# Nanobody mutations against a Saprospira DinB-like domain-containing protein

Target sequence: MKNKTQKELLQELDRLLRRLSEIVERDFASLSPQQFNWKPSPKSWSIGECLDHLNIISAYYAGPLEQLLKKGRKAKKPKAEYYKAGILGRRFLQSVQLNEDNQLGLKMKSPKAYQPSQSQYVPASIIQPYLAYQEQFRDFLADAQALDINRYKLGIAILPLIKLRLGDMLRFLIYHNERHIVQAQRVQHQAAFPH

Starting nanobody, numbered sequentially: QVQLQESGGGLVQAGGSLRLSCAASGRTDILVIDGWFRQAPGKEREFVTAITVDGSSTNYADSVKGRFTISRDNAKNTAYLQMNSLKPEDTAVYYCAGISLSFGGGGTITVYWGQGTQVTVSS

Backbone model:
């Protein structure tokens, strides 16, 4: 397998964020409140809850990412040519798709900060901050081009012991974003979805 | 799923040393942290130490800091606990733990436990 350059990774992630914004505008922006808040089952998330969750995650990481990128620009360290995924980064990407129902171990729920803030009703206005966060994260990807994305680390909110390299963190957060947009699309494609 | 097996427990005099091992098998590629907990008779299970699977971060309970060292061999999927300067209050059943994360929902921590190995420190 040939090594992916950091330029290739960051451009790939930028294109993904653009596509996610386009999906949200195309498929979700015109939904009625009933459609936006429809749940496939009482324990499943609606389209609105998927977007609310993504905004909560973006709000948590935006500040720390901005600060880390500012520090990295001032450090004047050479940028890397290649992206090198760490073992934690690879396992975190895998965790994006792991379903807790298929785990046999003892489970502990994440902090409420990862849960949708509105369990019964999410206003469609939440789409505007979602789109704004995508633009902000695209700026982070642009800023990261000048850094060695294999060097800088950020802690994970749910388990601060775990720190991911900048490249691994960006990859995780953006694929996690995609995961929940795809989940929202599947809600829309359910046979019982109101039309 | 994930199976964990401890070894290396036993009886040792105060001031002595032991090395515990925790071998992981099954779907070890989902684990992000290896750890050790212990449970003395009549007490709740308590945290001892943890290491990230890349070895980059460790954490120790205050009661063992400077005496215990956690390490990991990725090729063998095995975590180790080196226990030095043992005290009678270190007597407990020691459990290894593997931790995975799932983000398919709102985020969940799953803990996989070993069966435990007895450590007894005599004065």
């Amino acid at each position: 397998m040939k090594n992916k350059t950091q330029k290739e990774l960051l451009q790939e992630l930028d294109r993904l964020l653009r596509r996610l914004s386009e999906i949200v505008e195309r498929d979700f922006a015109s939904l009625s409140p009933q459609q936006f808040n429809w749940k496939p089952s009482p324990k499943s998330w609606s389209i609105g809850e998927c977007l609310d969750h993504l905004n909560i995650i973006s709000a948590y990481y935006a500040g720390p990412l901005e600060q880390l990128l500012k520090k990295g620009r001032k450090a004047k360290k050479p940028k890397a040519e290649y992206y090198k995924a760490g073992i934690l980064g690879r396992r975190f990407l895998q965790s994006v798709q792991l379903n807790e129902d298929n785990q046999l171990g003892l489970k502990m729920k994440s902090p409420k900060a990862y849960q949708p803030s509105q369990s019964q009703y999410v206003p469609a206005s939440i789409i505007q901050p979602y789109l704004a966060y995508q633009e902000q994260f695209r700026d982070f990807l642009a800023d990261a081009q000048a850094l060695d994305i294999n060097r800088y680390k950020l802690g994970i909110a749910i388990l601060p012991l775990i720190k991911l390299r900048l490249g691994d963190m960006l990859r995780f957060l953006i694929y996690h974003n995609e995961r929940h947009i795809v989940q929202a699309q599947r809600v829309q494609h359910q046979a019982a979805f109101p039309h | 799923q994930v199976q964990l097996q401890e070894s290396g427990g036993g009886l040792v005099q105060a001031g002595g040393s032991l090395r515990l091992s925790c071998a992981a098998s099954g779907r070890t590629d989902i684990l992000v942290i290896d750890g050790w907990f212990r449970q003395a008779p009549g007490k709740e299970r308590e945290f001892v130490t943890a290491i990230t699977v890349d070895g980059s971060s460790t954490n120790y309970a205050d009661s063992v800091k400077g005496r215990f060292t956690i390490s990991r061999d990725n090729a063998k999927n095995t975590a180790y606990l080196q226990m030095n300067s043992l005290k009678p209050e270190d007597t407990a059943v020691y459990y290894c733990a593997g931790i995975s994360l799932s983000f398919g929902g709102g985020g969940t921590i799953t803990v996989y436990w070993g069966q435990g190995t007895q450590v007894t420190v005599s004065s």

All structures and binding outcomes here were computed, and none came from an assay.

## The CDR3 loop and its neighbors

Trial 1 combined p.Val32Trp, p.Ser57Phe, p.Leu101Val and p.Gly107Trp, and ranked far worse than the starting design, which remained the template. Binder Val32 had nestled against target Leu88, Phe92 and Ile162, Ser57 had hydrogen-bonded to target Leu161's backbone, and Leu101 had touched target Phe92 and Leu159. Crowding was possible, but the variant could not be placed reliably.

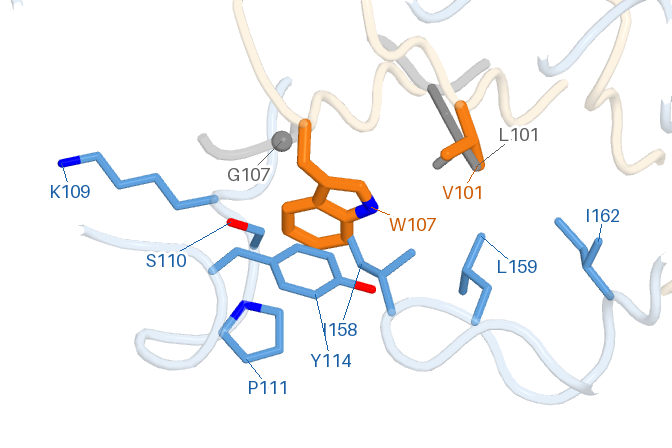
Mutations p.Gly107Trp and p.Leu101Val near target Ser110, Ile158 and Leu159, with old side chains gray, new ones orange and target residues blue. Here and below, any dashes link polar atoms that lie close in one sampled model; a bond that most other predictions lack is treated as absent in the text.

Trial 2, p.Gly105Gln with p.Gly107Trp, outperformed the template in silico and replaced it. Binder Gly107 had offered only backbone bonding to target Ser110. Tryptophan kept a bond there, lay among target Ile57, Tyr61, Tyr114, Ile158, Phe172, Leu173 and His176, and hydrogen-bonded to that histidine. Its large ring appeared to fill a mostly hydrophobic pocket. Binder Gln105 bonded to the backbone of target Lys43 and Trp45, where glycine had made only glancing contact, so either mutation could have contributed.

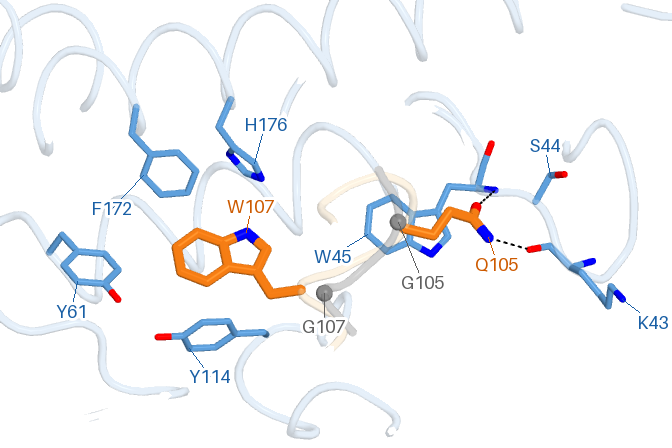
Mutations p.Gly107Trp and p.Gly105Gln with target Lys43, Trp45, Tyr61, Phe172 and His176.

Trial 3 brought p.Asp54Thr, p.Ile99Leu, p.Phe103Leu and p.Gly106Ile, for a large predicted loss and no dependable pose. Binder Phe103 had rested against target Phe92, Ser95, Val96, Phe172 and His176, an aromatic-rich site that leucine might fill less well. Isoleucine at 106 could also have restricted the loop's turn.

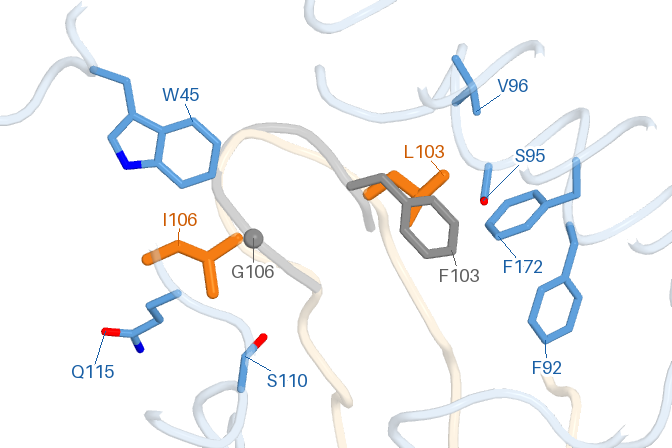
Mutations p.Phe103Leu and p.Gly106Ile near target Trp45, Phe92, Val96 and Phe172.

In trial 4, p.Asp29Ser, p.Ser102Leu, p.Ile109Asn and p.Tyr112Ile ranked far worse. Binder Asp29 had hydrogen-bonded to target Gln94, while Ile109 had lain against target Met108, Ile158 and Leu159. Polar asparagine seemed a poor match for that greasy patch, though the uncertain placement left this unconfirmed.

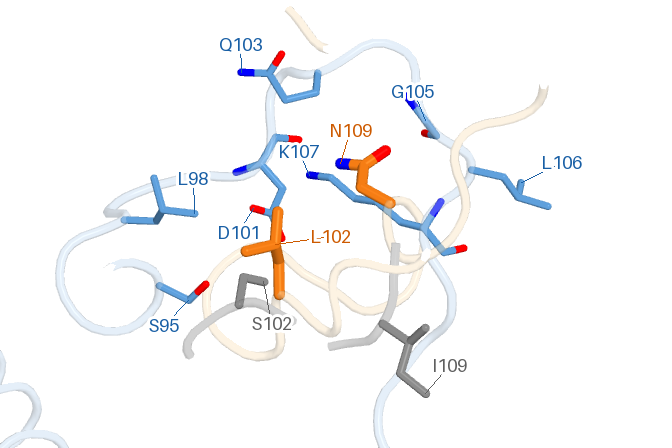
Mutations p.Ile109Asn and p.Ser102Leu near target Ser95, Leu98, Leu106 and Lys107.

Trial 5 paired p.Asp54Ile with p.Leu101Phe and underperformed heavily in silico, yielding no trustworthy complex. Binder Asp54 had touched target Leu88, and Leu101 had fitted against target Phe92 and Leu159, perhaps with too little room for a phenyl ring.

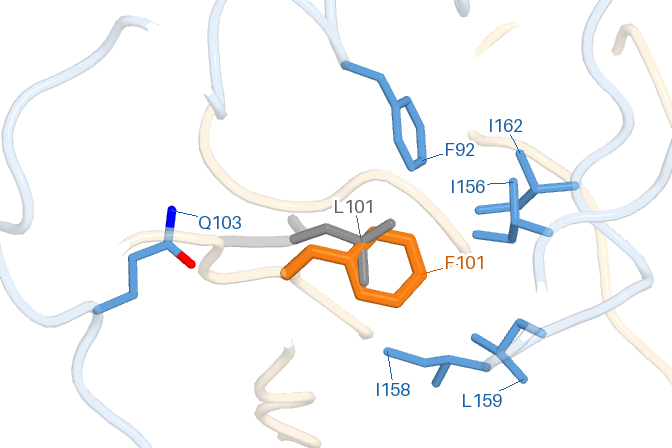
Mutation p.Leu101Phe near target Phe92, Ile158, Leu159 and Ile162.

## CDR1, CDR2 and the CDR3 pocket

Trial 6 introduced p.Leu31Trp, p.Val32Phe, p.Trp107Leu and p.Val111Trp, and the predicted loss was large. The binder shifted, and of tryptophan's pocket partners, Leu107 retained only target Ile158. Binder Trp111 lost valine's backbone pairing with target Leu106 and its contact with Met108. Binder Phe32 additionally reached target Arg91, but the weakened CDR3 contacts probably mattered more.

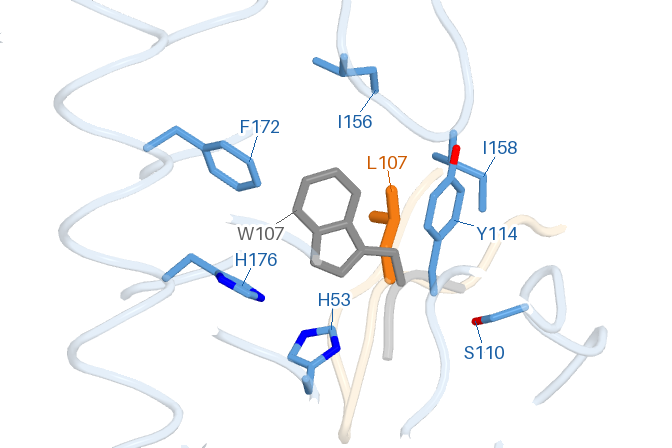
Mutation p.Trp107Leu with target Tyr114, Ile158, Phe172 and His176.

With p.Ile30Gly, p.Ile33Val, p.Gln105Arg and p.Trp107Gly, trial 7 ranked far below the template and produced no credible pose. Glycine removed the pocket-filling ring, and valine shortened a side chain that had touched target Leu159, Leu161 and Ile162. Arginine also brought positive charge to a position beside target Lys43. Any of these could have hurt.

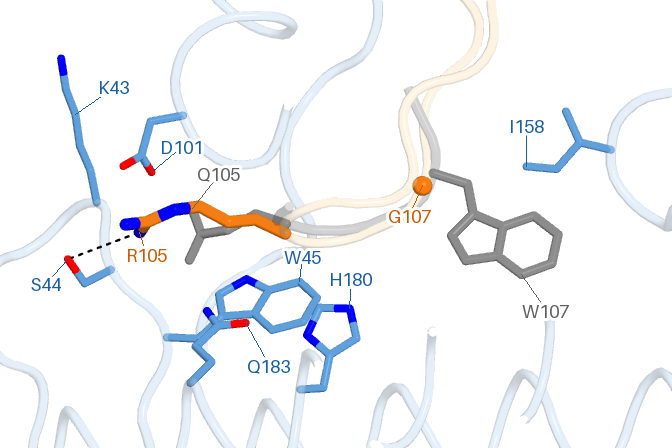
Mutations p.Trp107Gly and p.Gln105Arg near target Lys43, Trp45 and Ile158.

Trial 8 changed CDR2 alone, through p.Asp54Leu and p.Ser57Asn, and gave a large predicted loss without a reliable pose. Asparagine may not have reproduced the short reach of binder Ser57 to target Leu161's backbone. Leucine looked compatible with target Leu88, but aspartate may have helped shape the loop or complemented target Arg91.

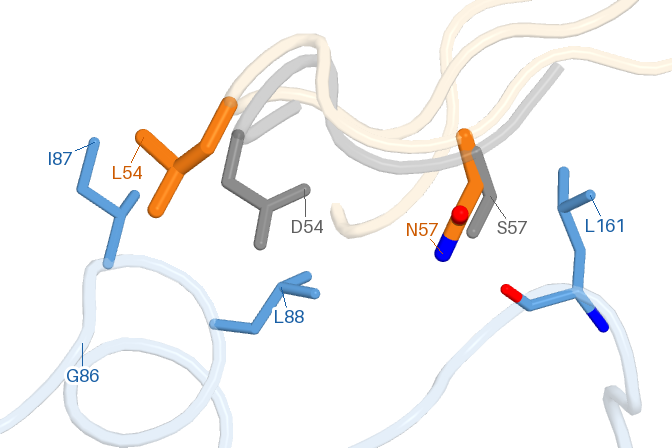
Mutations p.Asp54Leu and p.Ser57Asn near target Ile87, Leu88 and Leu161.

Trial 9, p.Leu31Arg with p.Val32Phe, ranked worse. Binder residue 31 kept its backbone bond to target Arg91, though now with a like charge. Binder Phe32 retained valine's partners and added Arg91, while binder Asp29 lost its bond to target Gln94. That bond had also vanished in trial 6, suggesting that extra bulk here displaced CDR1.

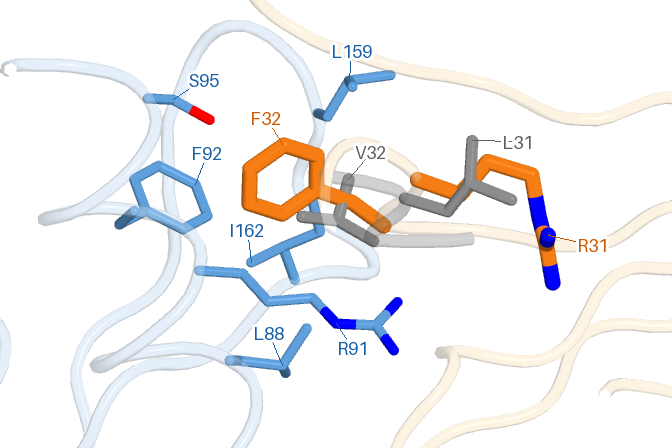
Mutations p.Val32Phe and p.Leu31Arg with target Leu88, Arg91, Phe92 and Ile162.

## The CDR3 strand and the flanking loops

Trial 10 combined p.Leu101Pro, p.Gly104Ala, p.Thr108Ser and p.Ile109Tyr for a predicted gain, and became the template. Binder Pro101 still touched target Phe92 but lost leucine's contact with Leu159 and its backbone bond to Ser95. Binder Tyr109 kept the backbone pairing with target Met108 and contact with Met108 and Leu159, while giving up Ile158. Positions 104 and 108 stayed peripheral.

Binder Trp107 gained a backbone-to-backbone bond with target Ser110 but lost contact with Tyr114. These exchanges did not clearly explain the gain, although proline and alanine may have stiffened the loop in a useful shape.

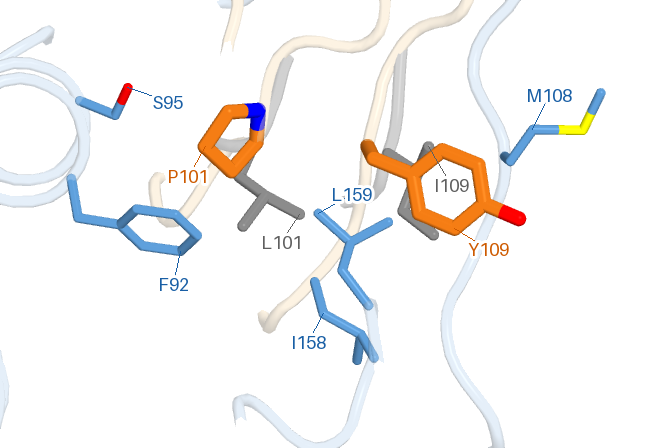
Mutations p.Ile109Tyr and p.Leu101Pro with target Phe92, Met108, Ile158 and Leu159.

Trial 11 applied p.Ile30Leu, p.Val32Leu, p.Asp54Ile and p.Ser108Leu, and fell far behind in silico, with no convincing placement. Binder Ile30 and Ser108 had only brushed the target. The mutations at 32 and 54, both beside target Leu88, were likelier suspects, since earlier replacements there had always accompanied losses.

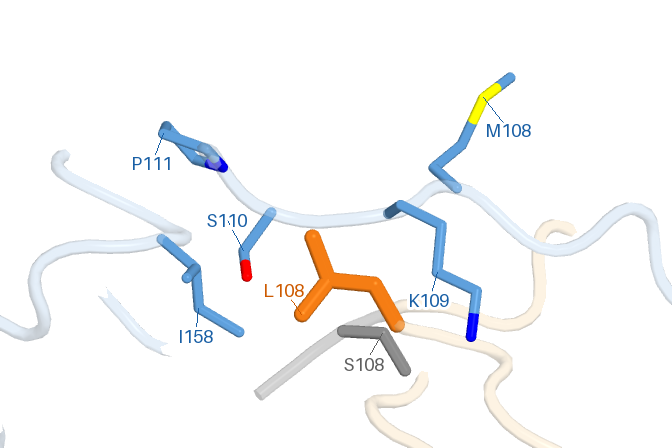
Mutation p.Ser108Leu near target Met108, Lys109, Ser110 and Ile158.

In trial 12, p.Thr52Val, p.Val53Trp, p.Thr58Met and p.Ile99Lys ranked far worse. Binder residues 52, 53 and 58 kept their partners, but Lys99 only grazed target Leu159, which isoleucine had pressed against. Binder Ser57 lost its bond to target Leu161, and binder Phe103 its bond to target Arg179. A charge beside a hydrophobic surface may have contributed.

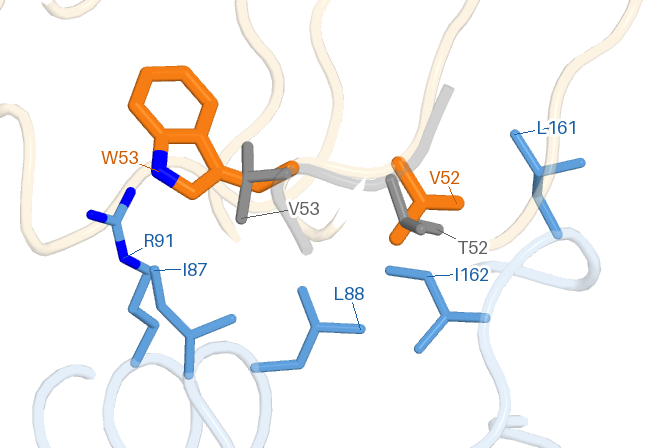
Mutations p.Thr52Val and p.Val53Trp with target Leu88, Arg91, Leu161 and Ile162.

The p.Leu31Ile and p.Ile51Met pair of trial 13 gave a large predicted loss. Binder residue 31 lost its backbone bond to target Arg91, and Met51 lost isoleucine's faint contact with target Leu161. The binder's Asp29 bond to target Gln94 disappeared, as did its Ile33 and Ile99 contacts with target Leu159. Branching near the backbone at 31 may have distorted CDR1.

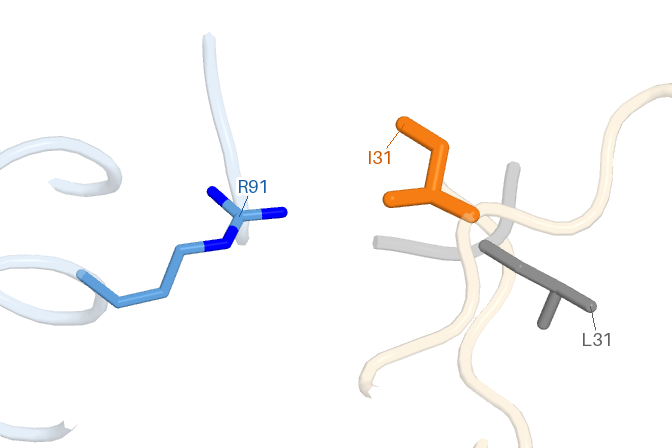
Mutation p.Leu31Ile beside target Arg91.

Trial 14, p.Ala104Gly with p.Trp107Pro, ranked far worse and left the pose unresolved. Binder Ala104 had touched the target only lightly. Proline was the likelier cause, as it offered neither tryptophan's large ring for the pocket nor a side-chain bond to target His176.

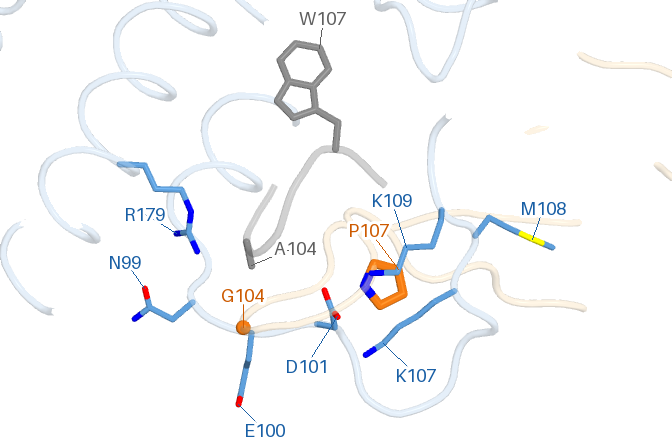
Mutations p.Trp107Pro and p.Ala104Gly near target Glu100, Met108 and Arg179.

Trial 15 made the conservative mutations p.Leu31Val, p.Ser56Thr, p.Ser100Ala and p.Val111Ile, and underperformed by a wide margin in silico. No reliable complex emerged. Binder Ser56 and Ser100 had contributed little contact, whereas Leu31 and Val111 had bonded through their backbones to target Arg91 and Leu106, respectively. Valine, like isoleucine before it, may have misshaped the backbone at 31.

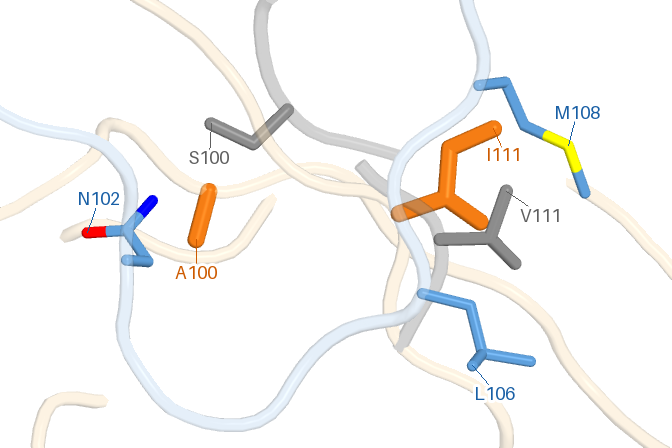
Mutations p.Val111Ile and p.Ser100Ala near target Asn102, Leu106 and Met108.

Trial 16, p.Gln105Asn with p.Thr110Ile, ranked about level with the template, which was retained. The shorter binder Asn105 lost the bond to target Lys43's backbone, and binder Trp107 lost its backbone pairing with target Ser110. Binder Ile110 added target Gln103 and Lys107 to threonine's contact with target Gly105. These changes may have offset each other, or each mattered little.

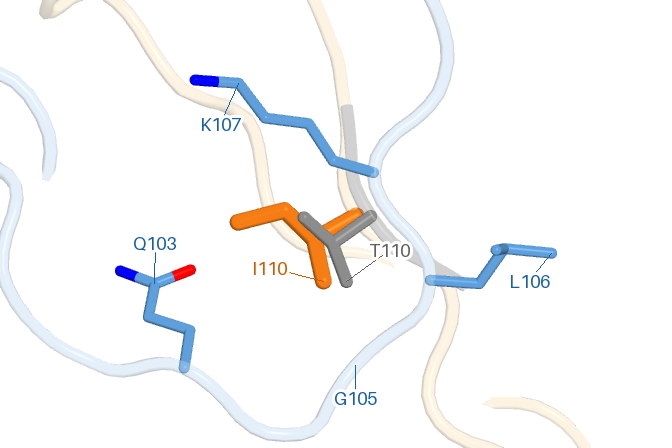
Mutation p.Thr110Ile with target Gln103, Gly105, Leu106 and Lys107.

## The interface as a whole

The best design came from trial 10 and ranked far better than the start, with a confidently predicted interface. It carried p.Leu101Pro, p.Gly104Ala, p.Gly105Gln, p.Gly107Trp, p.Thr108Ser and p.Ile109Tyr, all in CDR3.

Final sequence: QVQLQESGGGLVQAGGSLRLSCAASGRTDILVIDGWFRQAPGKEREFVTAITVDGSSTNYADSVKGRFTISRDNAKNTAYLQMNSLKPEDTAVYYCAGISPSFAQGWSYTVYWGQGTQVTVSS

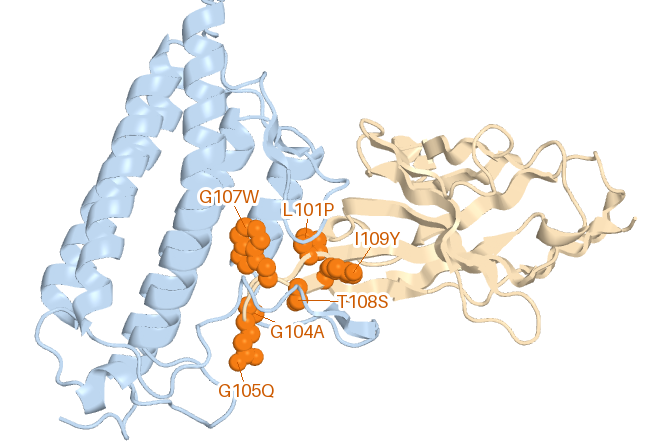
The final complex, with the target pale blue, the binder pale orange and side chains differing from the start as orange spheres.

No mutation was tested alone, so the preferences remained inferences. The predictions favored large aromatics at two binder positions: Trp107 in the pocket around target Tyr61, Phe172 and His176, and Phe103 against target Phe92 and Val96. They also favored backbone pairing of binder Tyr109 and Val111 with target Met108 and Leu106, and compact hydrophobic side chains at binder 32, 33, 99 and 101 against the surface formed by target Leu88, Phe92, Leu159, Leu161 and Ile162.

At the edges, the predictions favored keeping binder Asp29, Leu31 and Ser57 for their bonds to target Gln94, Arg91 and Leu161, along with binder Asp54. They argued against shrinking binder residue 107, enlarging 32, placing valine or isoleucine at 31, or turning polar or charged side chains toward target Leu159.